Mutating an antibody Fv against a bacterial four-helix bundle protein

A helical surface crowded with charges of both signs poses a problem of chemical matching, since each polar group that a binder covers gives up water and needs a suitable partner in exchange. The target here, a bacterial four-helix bundle protein, presents such a surface, along with some aliphatic side chains and an adjoining loop. The binder is an antibody Fv. All structures and outcomes below are computed by a predictive model rather than measured, and real binding may differ.

Target sequence: MNGGLRIMKEKKPIDIRERCFDYALRAIKLYQFLQEGKDGAGWILGKQYLRAATSIGANIEEAQSGQSKADFIHKMSISQKEARESLYWLQLLEKSELVPKNRIQSLIQETQEIIAVITTIIVKTKQNNS

Starting Fv: VH: QVQLQESGPGLVKPSETLSLTCTVSGFDVGSYQGHWVRQAPGKGLEWLGVIRVLGKTNYNTPFTSRLTISVDTSKNQFSLKLSSVTAADTAVYYCARGSSSPSGHWGQGTLVTVSS VL: EIVLTQSPDFQSVTPKEKVTITCRASQSVVEDLHWYQQKPDQSPKLLIKHADRLASGIPSRFSGSGSGTDFTLTINSLEAEDAATYYCQQSLDPPHTFGQGTKLEIK

The predicted pose of the binder on its target:
Amino acid sequence: MNGGLRIMKEKKPIDIRERCFDYALRAIKLYQFLQEGKDGAGWILGKQYLRAATSIGANIEEAQSGQSKADFIHKMSISQKEARESLYWLQLLEKSELVPKNRIQSLIQETQEIIAVITTIIVKTKQNNS
Amino acid sequence: QVQLQESGPGLVKPSETLSLTCTVSGFDVGSYQGHWVRQAPGKGLEWLGVIRVLGKTNYNTPFTSRLTISVDTSKNQFSLKLSSVTAADTAVYYCARGSSSPSGHWGQGTLVTVSS
Amino acid sequence: EIVLTQSPDFQSVTPKEKVTITCRASQSVVEDLHWYQQKPDQSPKLLIKHADRLASGIPSRFSGSGSGTDFTLTINSLEAEDAATYYCQQSLDPPHTFGQGTKLEIK
Repeated sequence: MNGGLRIMKEKKPIDIRERCFDYALRAIKLYQFLQEGKDGAGWILGKQYLRAATSIGANIEEAQSGQSKADFIHKMSISQKEARESLYWLQLLEKSELVPKNRIQSLIQETQEIIAVITTIIVKTKQNNS
Repeated sequence: QVQLQESGPGLVKPSETLSLTCTVSGFDVGSYQGHWVRQAPGKGLEWLGVIRVLGKTNYNTPFTSRLTISVDTSKNQFSLKLSSVTAADTAVYYCARGSSSPSGHWGQGTLVTVSS
Repeated sequence: EIVLTQSPDFQSVTPKEKVTITCRASQSVVEDLHWYQQKPDQSPKLLIKHADRLASGIPSRFSGSGSGTDFTLTINSLEAEDAATYYCQQSLDPPHTFGQGTKLEIK
């Protein structure tokens, strides 16, 4: 096993990739819950949330195959924006009472934490570049 | 590689403050929750509390008056202080990294004995 | 506070048999129920997260099921190394309580 390859793999945010994949799976379950309801607003907001939520991880995966630190930072920044959009949709779902609070609270908290983690990765990557 | 390691005195006198530090590597302590869990000899796991991203804390009800959990992002550490200890506080203390998902990363634990 | 009650407290089992451990929550934890294995003098090890998802590096003989208040950990063909104490934990609402534990021993 090449030490250089191992170092490159360990420097990439493998932990956040798995975390965002798990998050996307939880977003799918919330979407399915909303699809079972009879409220059209729940269907529409659920679709908006699912798109944003699954895009977080998709952009992190794209960042792994980026060809420069600038490209990596760009894709991670898109992921951060999708995470912030996801939070907005979740807060709307909560405040509109389309979802019971206990069904959505842990997703809101996880979204906030994902935003913080992505932000830290971006900041540290920029600092290492200098 | 994600690692957590507890450190602190193994012996604490009754009525004093138990103080432990969790030193972490492989991640930024400010981006995850820091959890403390303890286990008295021969007993089960007891969740003590958490410091969340952005600094908010939650403590298990019996400990709300005695427990403080804090974070030092510059040292990549989070800490536990438990005041007014008694023999009932003798336990192995674990730190763990968490999120709204469960922690798969724990320290190896440190035994703290409260004794005269 | 959400109380988790495990059954049984203790079980003596023969290798290669199927083992089932249950965890009942005093109120719904949706799917925020996790399972840990702890061997003597070791840290707890995450086995199952969010009721039914196998944690990284855990053998496929372990599985979890359930939602709401009733959850099950299954070991399909017990191995000698599976002798340990097993805990459920909920993470829906602080305090993030653990069950009292289930000790498995080999006959």

Binder residues are labelled HC for the heavy chain or LC for the light chain, and residues with no chain label belong to the target. Numbering runs sequentially along each chain rather than following an antibody scheme. Each variant is made from, and compared with, the baseline, meaning the best design so far.

In the starting model, CDR-H1 and CDR-H2 lie along the helix carrying Q109, E113, V117 and T120, while CDR-H3 reaches D15, R26 and E110. The light chain covers the stretches from D22 to K29 and from N102 to S106.

HC S31Y, in CDR-H1, leaves predicted binding about the same. The serine rests against V117 and hydrogen bonds to T120. Tyrosine lies against both and bonds to R19 through its backbone, while HC Y32 settles against D15. The added contact may simply offset the lost bond to T120, and the baseline keeps serine.

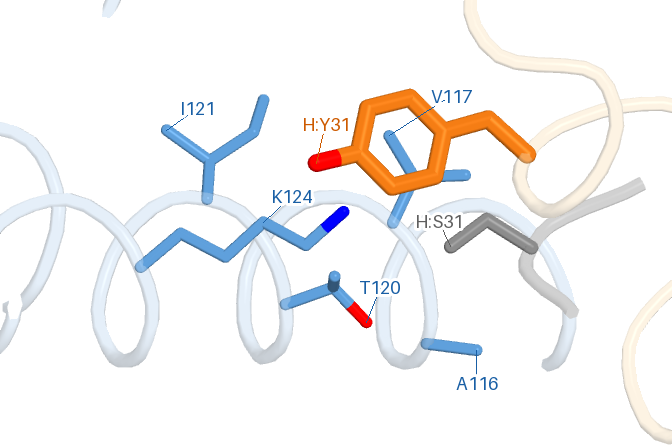
HC S31Y, with the old side chain in gray, the new one in orange and target residues including V117, T120 and I121 in blue. Only one of the repeated predictions is pictured each time, with dashes for its possible hydrogen bonds; only those that persist from model to model count as bonds in the text.

HC S31F gives no appreciable predicted change. Phenylalanine also trades the T120 hydrogen bond for a backbone bond to R19, and its ring touches V117, T120 and I121. Elsewhere, LC L92 gains contact with Q105 and HC Q33 loses its packing against E113. An aromatic ring appears to fit here without a net benefit in this baseline, so the mutation is not kept.

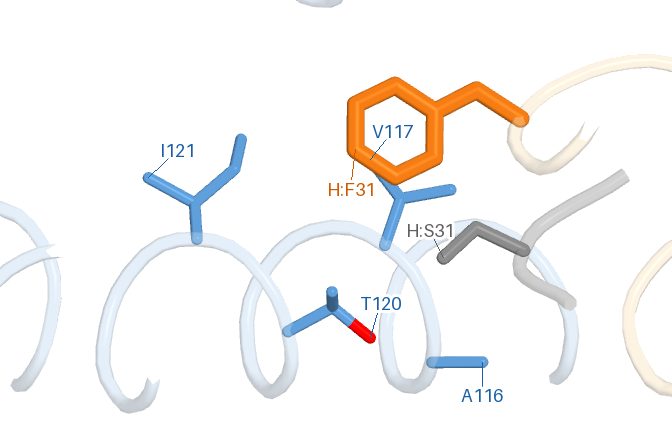
HC S31F beside target residues V117, T120 and I121.

HC S31K produces a large predicted loss. The model can no longer place the Fv reliably, so nothing definite replaces the serine's contacts with V117 and T120. A plausible cause is the cost of pressing a charge onto a mostly nonpolar patch with K124 nearby. Serine stays.

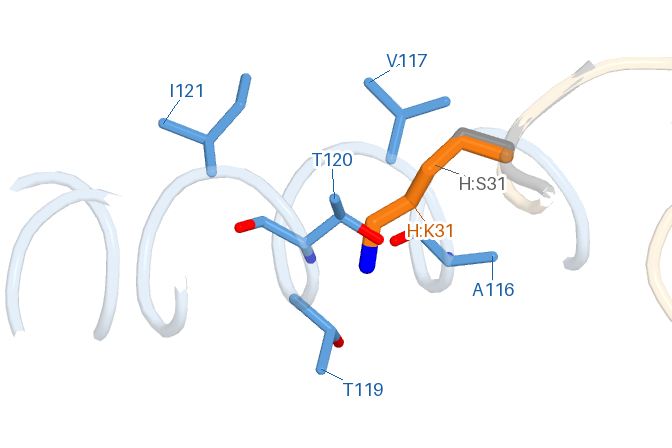
HC S31K overlaid on the baseline pose, with target residues V117, T120 and I121.

With LC D32W, in CDR-L1, the result is a large predicted loss. The aspartate hydrogen bonds to S106 and lies near the basic R26 and R103, whereas the tryptophan variant has no dependable binding geometry. Added bulk and the removal of a well-placed negative charge could each be responsible. The mutation is dropped.

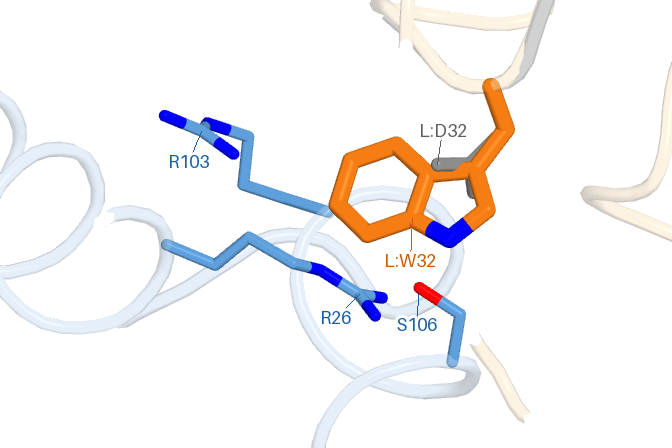
LC D32W superimposed on the baseline pose, among target residues R26, R103 and S106.

HC Q33Y, in CDR-H1, brings a steep predicted loss. Glutamine lies against E113 and hydrogen bonds to it, but with tyrosine the complex becomes uncertain. A rigid ring probably cannot put its hydroxyl where the flexible amide sits, and glutamine is retained.

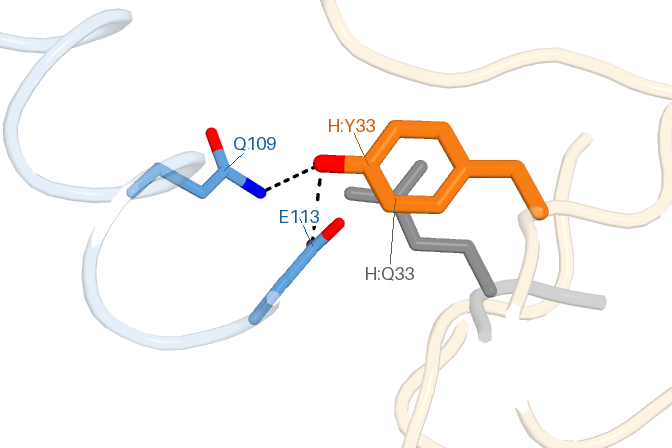
HC Q33Y with target residues Q109 and E113.

The double mutation HC D28R/R97F comes out as a predicted loss. In the baseline, HC D28 of CDR-H1 touches T120, and HC R97 of CDR-H3 forms a salt bridge with D15. The variant's placement is too doubtful to assign contacts. Phenylalanine cannot make that bridge, and the new arginine may be repelled by K124, but the two effects cannot be separated. Neither mutation is kept.

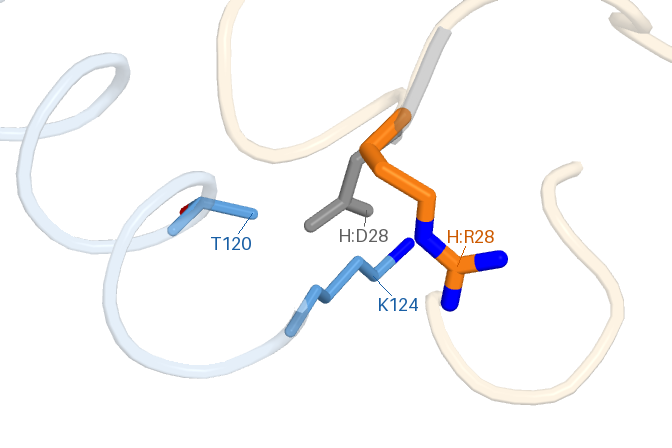
HC D28R laid onto the baseline pose, near target residues T120 and K124.

For LC V30E, in CDR-L1, the predicted loss is large. Valine sits against N102 and R103, and the glutamate variant yields no trustworthy arrangement. Although an acid beside R103 might seem attractive, this spot may need compact nonpolar contact more than a charge that is costly to strip of water. Valine remains.

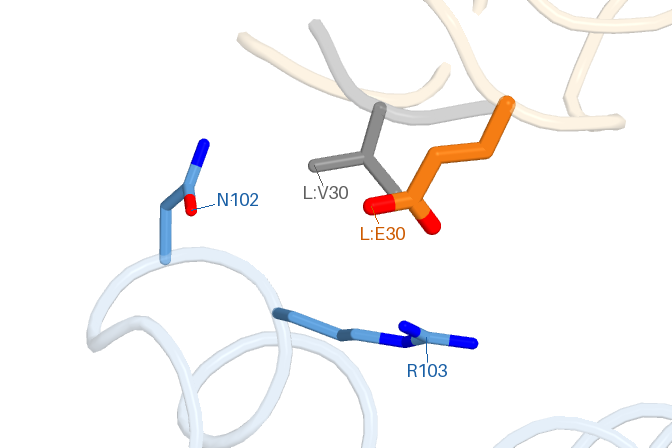
LC V30E next to target residues N102 and R103.

HC S31W/V53R leads to a large predicted loss. It replaces both the serine at V117 and T120 and the CDR-H2 valine that leans on E113, and the model does not settle on a binding mode. Arginine could in principle pair with E113, but two much larger side chains may crowd the helix. Neither can be blamed individually, and the baseline stands.

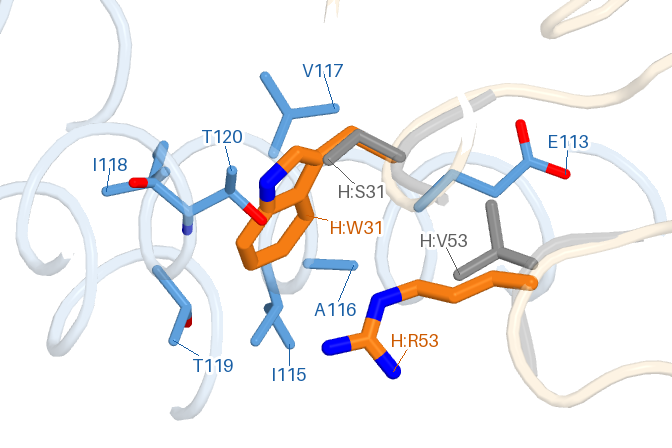
HC S31W/V53R overlaid on the baseline pose, with target residues including E113, V117 and T120.

HC R52G, in CDR-H2, is predicted to be roughly neutral. The arginine's hydrogen bond to Q109 disappears, and glycine makes no lasting contact. Meanwhile, HC S31 gains a backbone bond to R19 and HC Y32 comes against D15. Either these compensate or the arginine contributes little. The mutation is not carried forward.

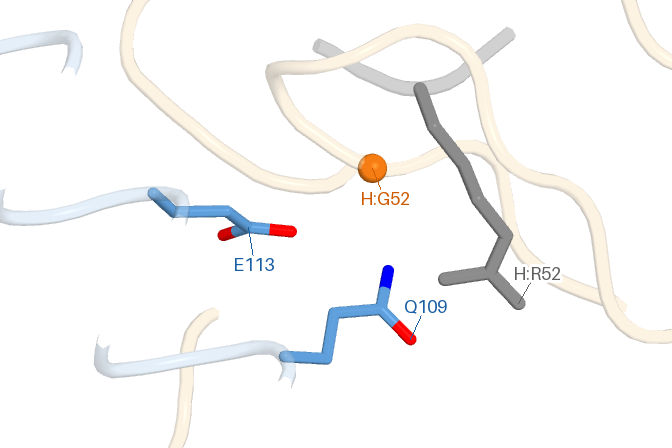
HC R52G with target residues Q109 and E113.

HC G26W/LC L92N delivers a predicted gain. In CDR-L3, leucine only rests against N102, whereas asparagine hydrogen bonds to the N102 backbone and engages Q105 through both its side chain and its backbone. HC position 26, in CDR-H1, has no persistent target contact as either glycine or tryptophan, and HC Y32 adds packing against D15. The new polar network is the more visible explanation, though no variant isolates it. Both mutations enter the baseline.

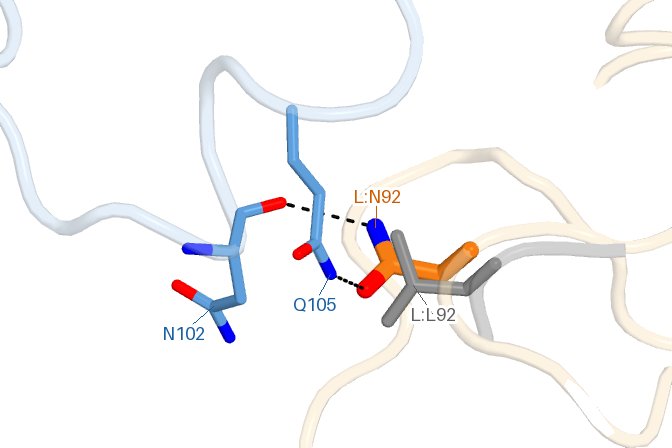
LC L92N with target residues N102 and Q105.

LC R53T, in CDR-L2, makes little predicted difference. Arginine forms a salt bridge with D22 and lies against L25, and threonine keeps neither contact. The bridge may be dispensable because the framework residue LC K49 also pairs with D22. The baseline retains arginine.

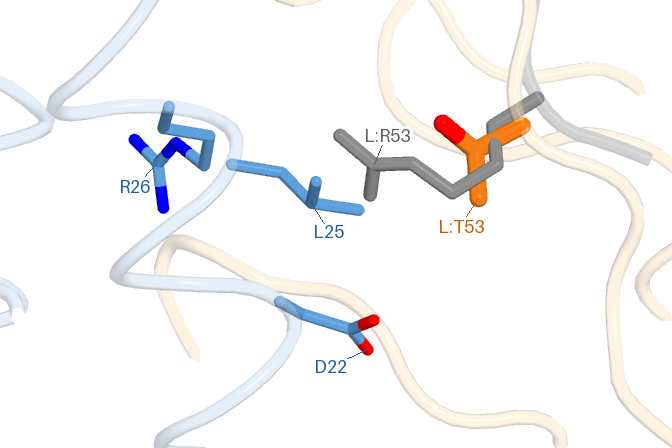
LC R53T near target residues D22, L25 and R26.

LC N92D causes a large predicted loss. The asparagine's bonds to N102 and Q105 give way to a complex that the model cannot define. Aspartate has nearly the same shape, but its charged side chain cannot donate a hydrogen bond to a backbone carbonyl, which suggests that the amide's donor group matters. Asparagine stays.

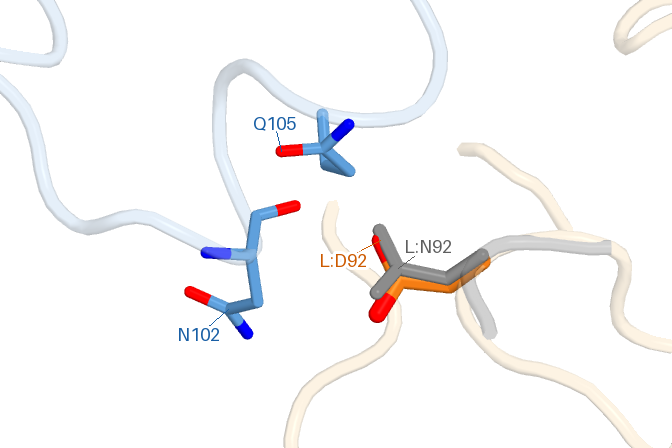
LC N92D beside target residues N102 and Q105.

From HC P102I, in CDR-H3, comes a predicted gain. Neither proline nor isoleucine holds a contact with the target, so direct interactions do not explain it. Nearby, HC S100 switches a hydrogen bond from R26 to R19 and gives up its backbone bond and packing with E110. HC L54 now meets A116, and LC D93 meets Q105. Removing proline's backbone constraint may let the loop, and with it the Fv, seat differently. This variant becomes the baseline.

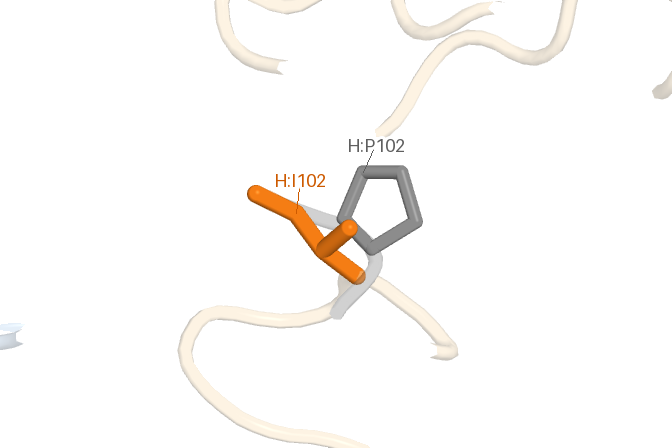
HC P102I, with no target residue close enough to be drawn.

HC S31Y, made on the current baseline, yields a predicted gain. Serine by now only grazes V117 and T120, while tyrosine lies against I14, T120 and I121. HC Y32 gains a hydrogen bond to the D15 backbone and HC S99 also bonds to D15, although HC R97 loses its salt bridge there and LC R53 loses contact with F21. The intervening mutations may have changed the trade that was neutral earlier, leaving serine less to give up and bringing I14 within reach of the ring. Tyrosine is carried forward.

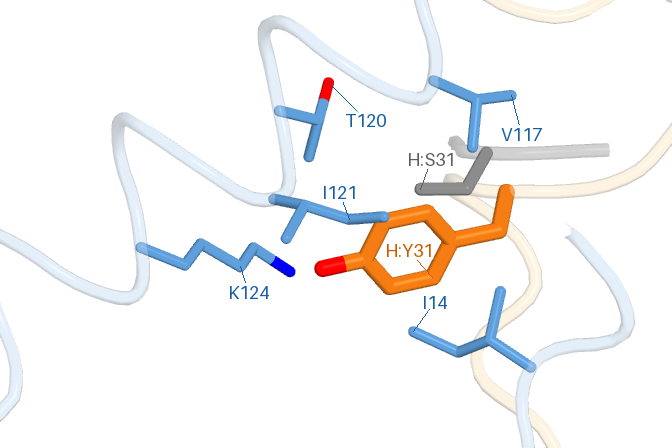
HC S31Y among target residues I14, V117, T120 and I121.

HC Y31K results in a large predicted loss. Lysine keeps contact with T120 but not with I14 or I121, and the newly gained bonds from HC Y32 and HC S99 to D15 vanish. LC H50 picks up contact with D22, apparently to little effect. As with the earlier lysine, a flexible cation seems poorly suited to this nonpolar patch, and the baseline keeps tyrosine.

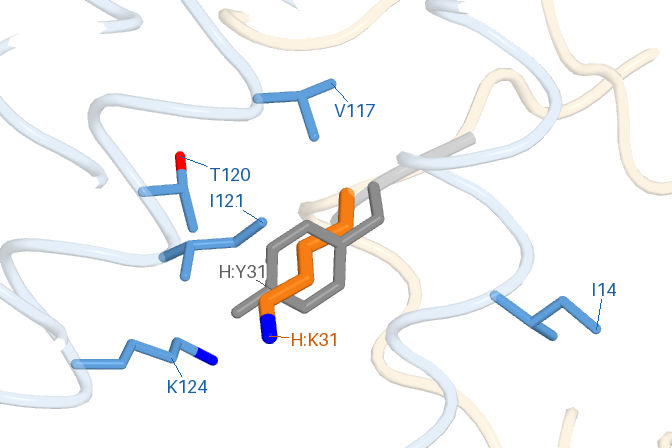
HC Y31K among target residues I14, T120, I121 and K124.

The best design overall carries HC G26W/S31Y/P102I and LC L92N. It shows a large predicted gain over the start, and its interface is modelled with confidence.

Final Fv: VH: QVQLQESGPGLVKPSETLSLTCTVSWFDVGYYQGHWVRQAPGKGLEWLGVIRVLGKTNYNTPFTSRLTISVDTSKNQFSLKLSSVTAADTAVYYCARGSSSISGHWGQGTLVTVSS VL: EIVLTQSPDFQSVTPKEKVTITCRASQSVVEDLHWYQQKPDQSPKLLIKHADRLASGIPSRFSGSGSGTDFTLTINSLEAEDAATYYCQQSNDPPHTFGQGTKLEIK

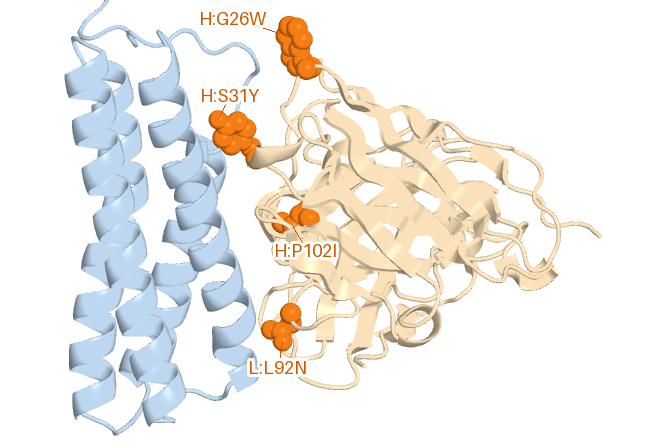
The whole final complex, with the target in pale blue, the binder in pale orange and side chains that differ from the start as orange spheres.

Against this target, the predictions favor aromatic packing on the small hydrophobic patch and closely matched polar groups around it. Tyrosine at HC 31 covers I14, T120 and I121, though it pays off only in the later background, where HC Y32 and HC S99 hold D15. Asparagine at LC 92, introduced together with HC W26, supplies an amide for N102 and Q105. Isoleucine is preferred to proline at HC 102, apparently indirectly. The predictions also favor keeping the HC Q33 amide at E113, the small acid LC D32 at R26 and S106, and the compact LC V30 at R103, while HC R52 and LC R53 each appear replaceable. They disfavor lysine at HC 31, acids at LC 30 and LC 92, bulky aromatics at HC 33 and LC 32, and the pairs HC D28R/R97F and HC S31W/V53R.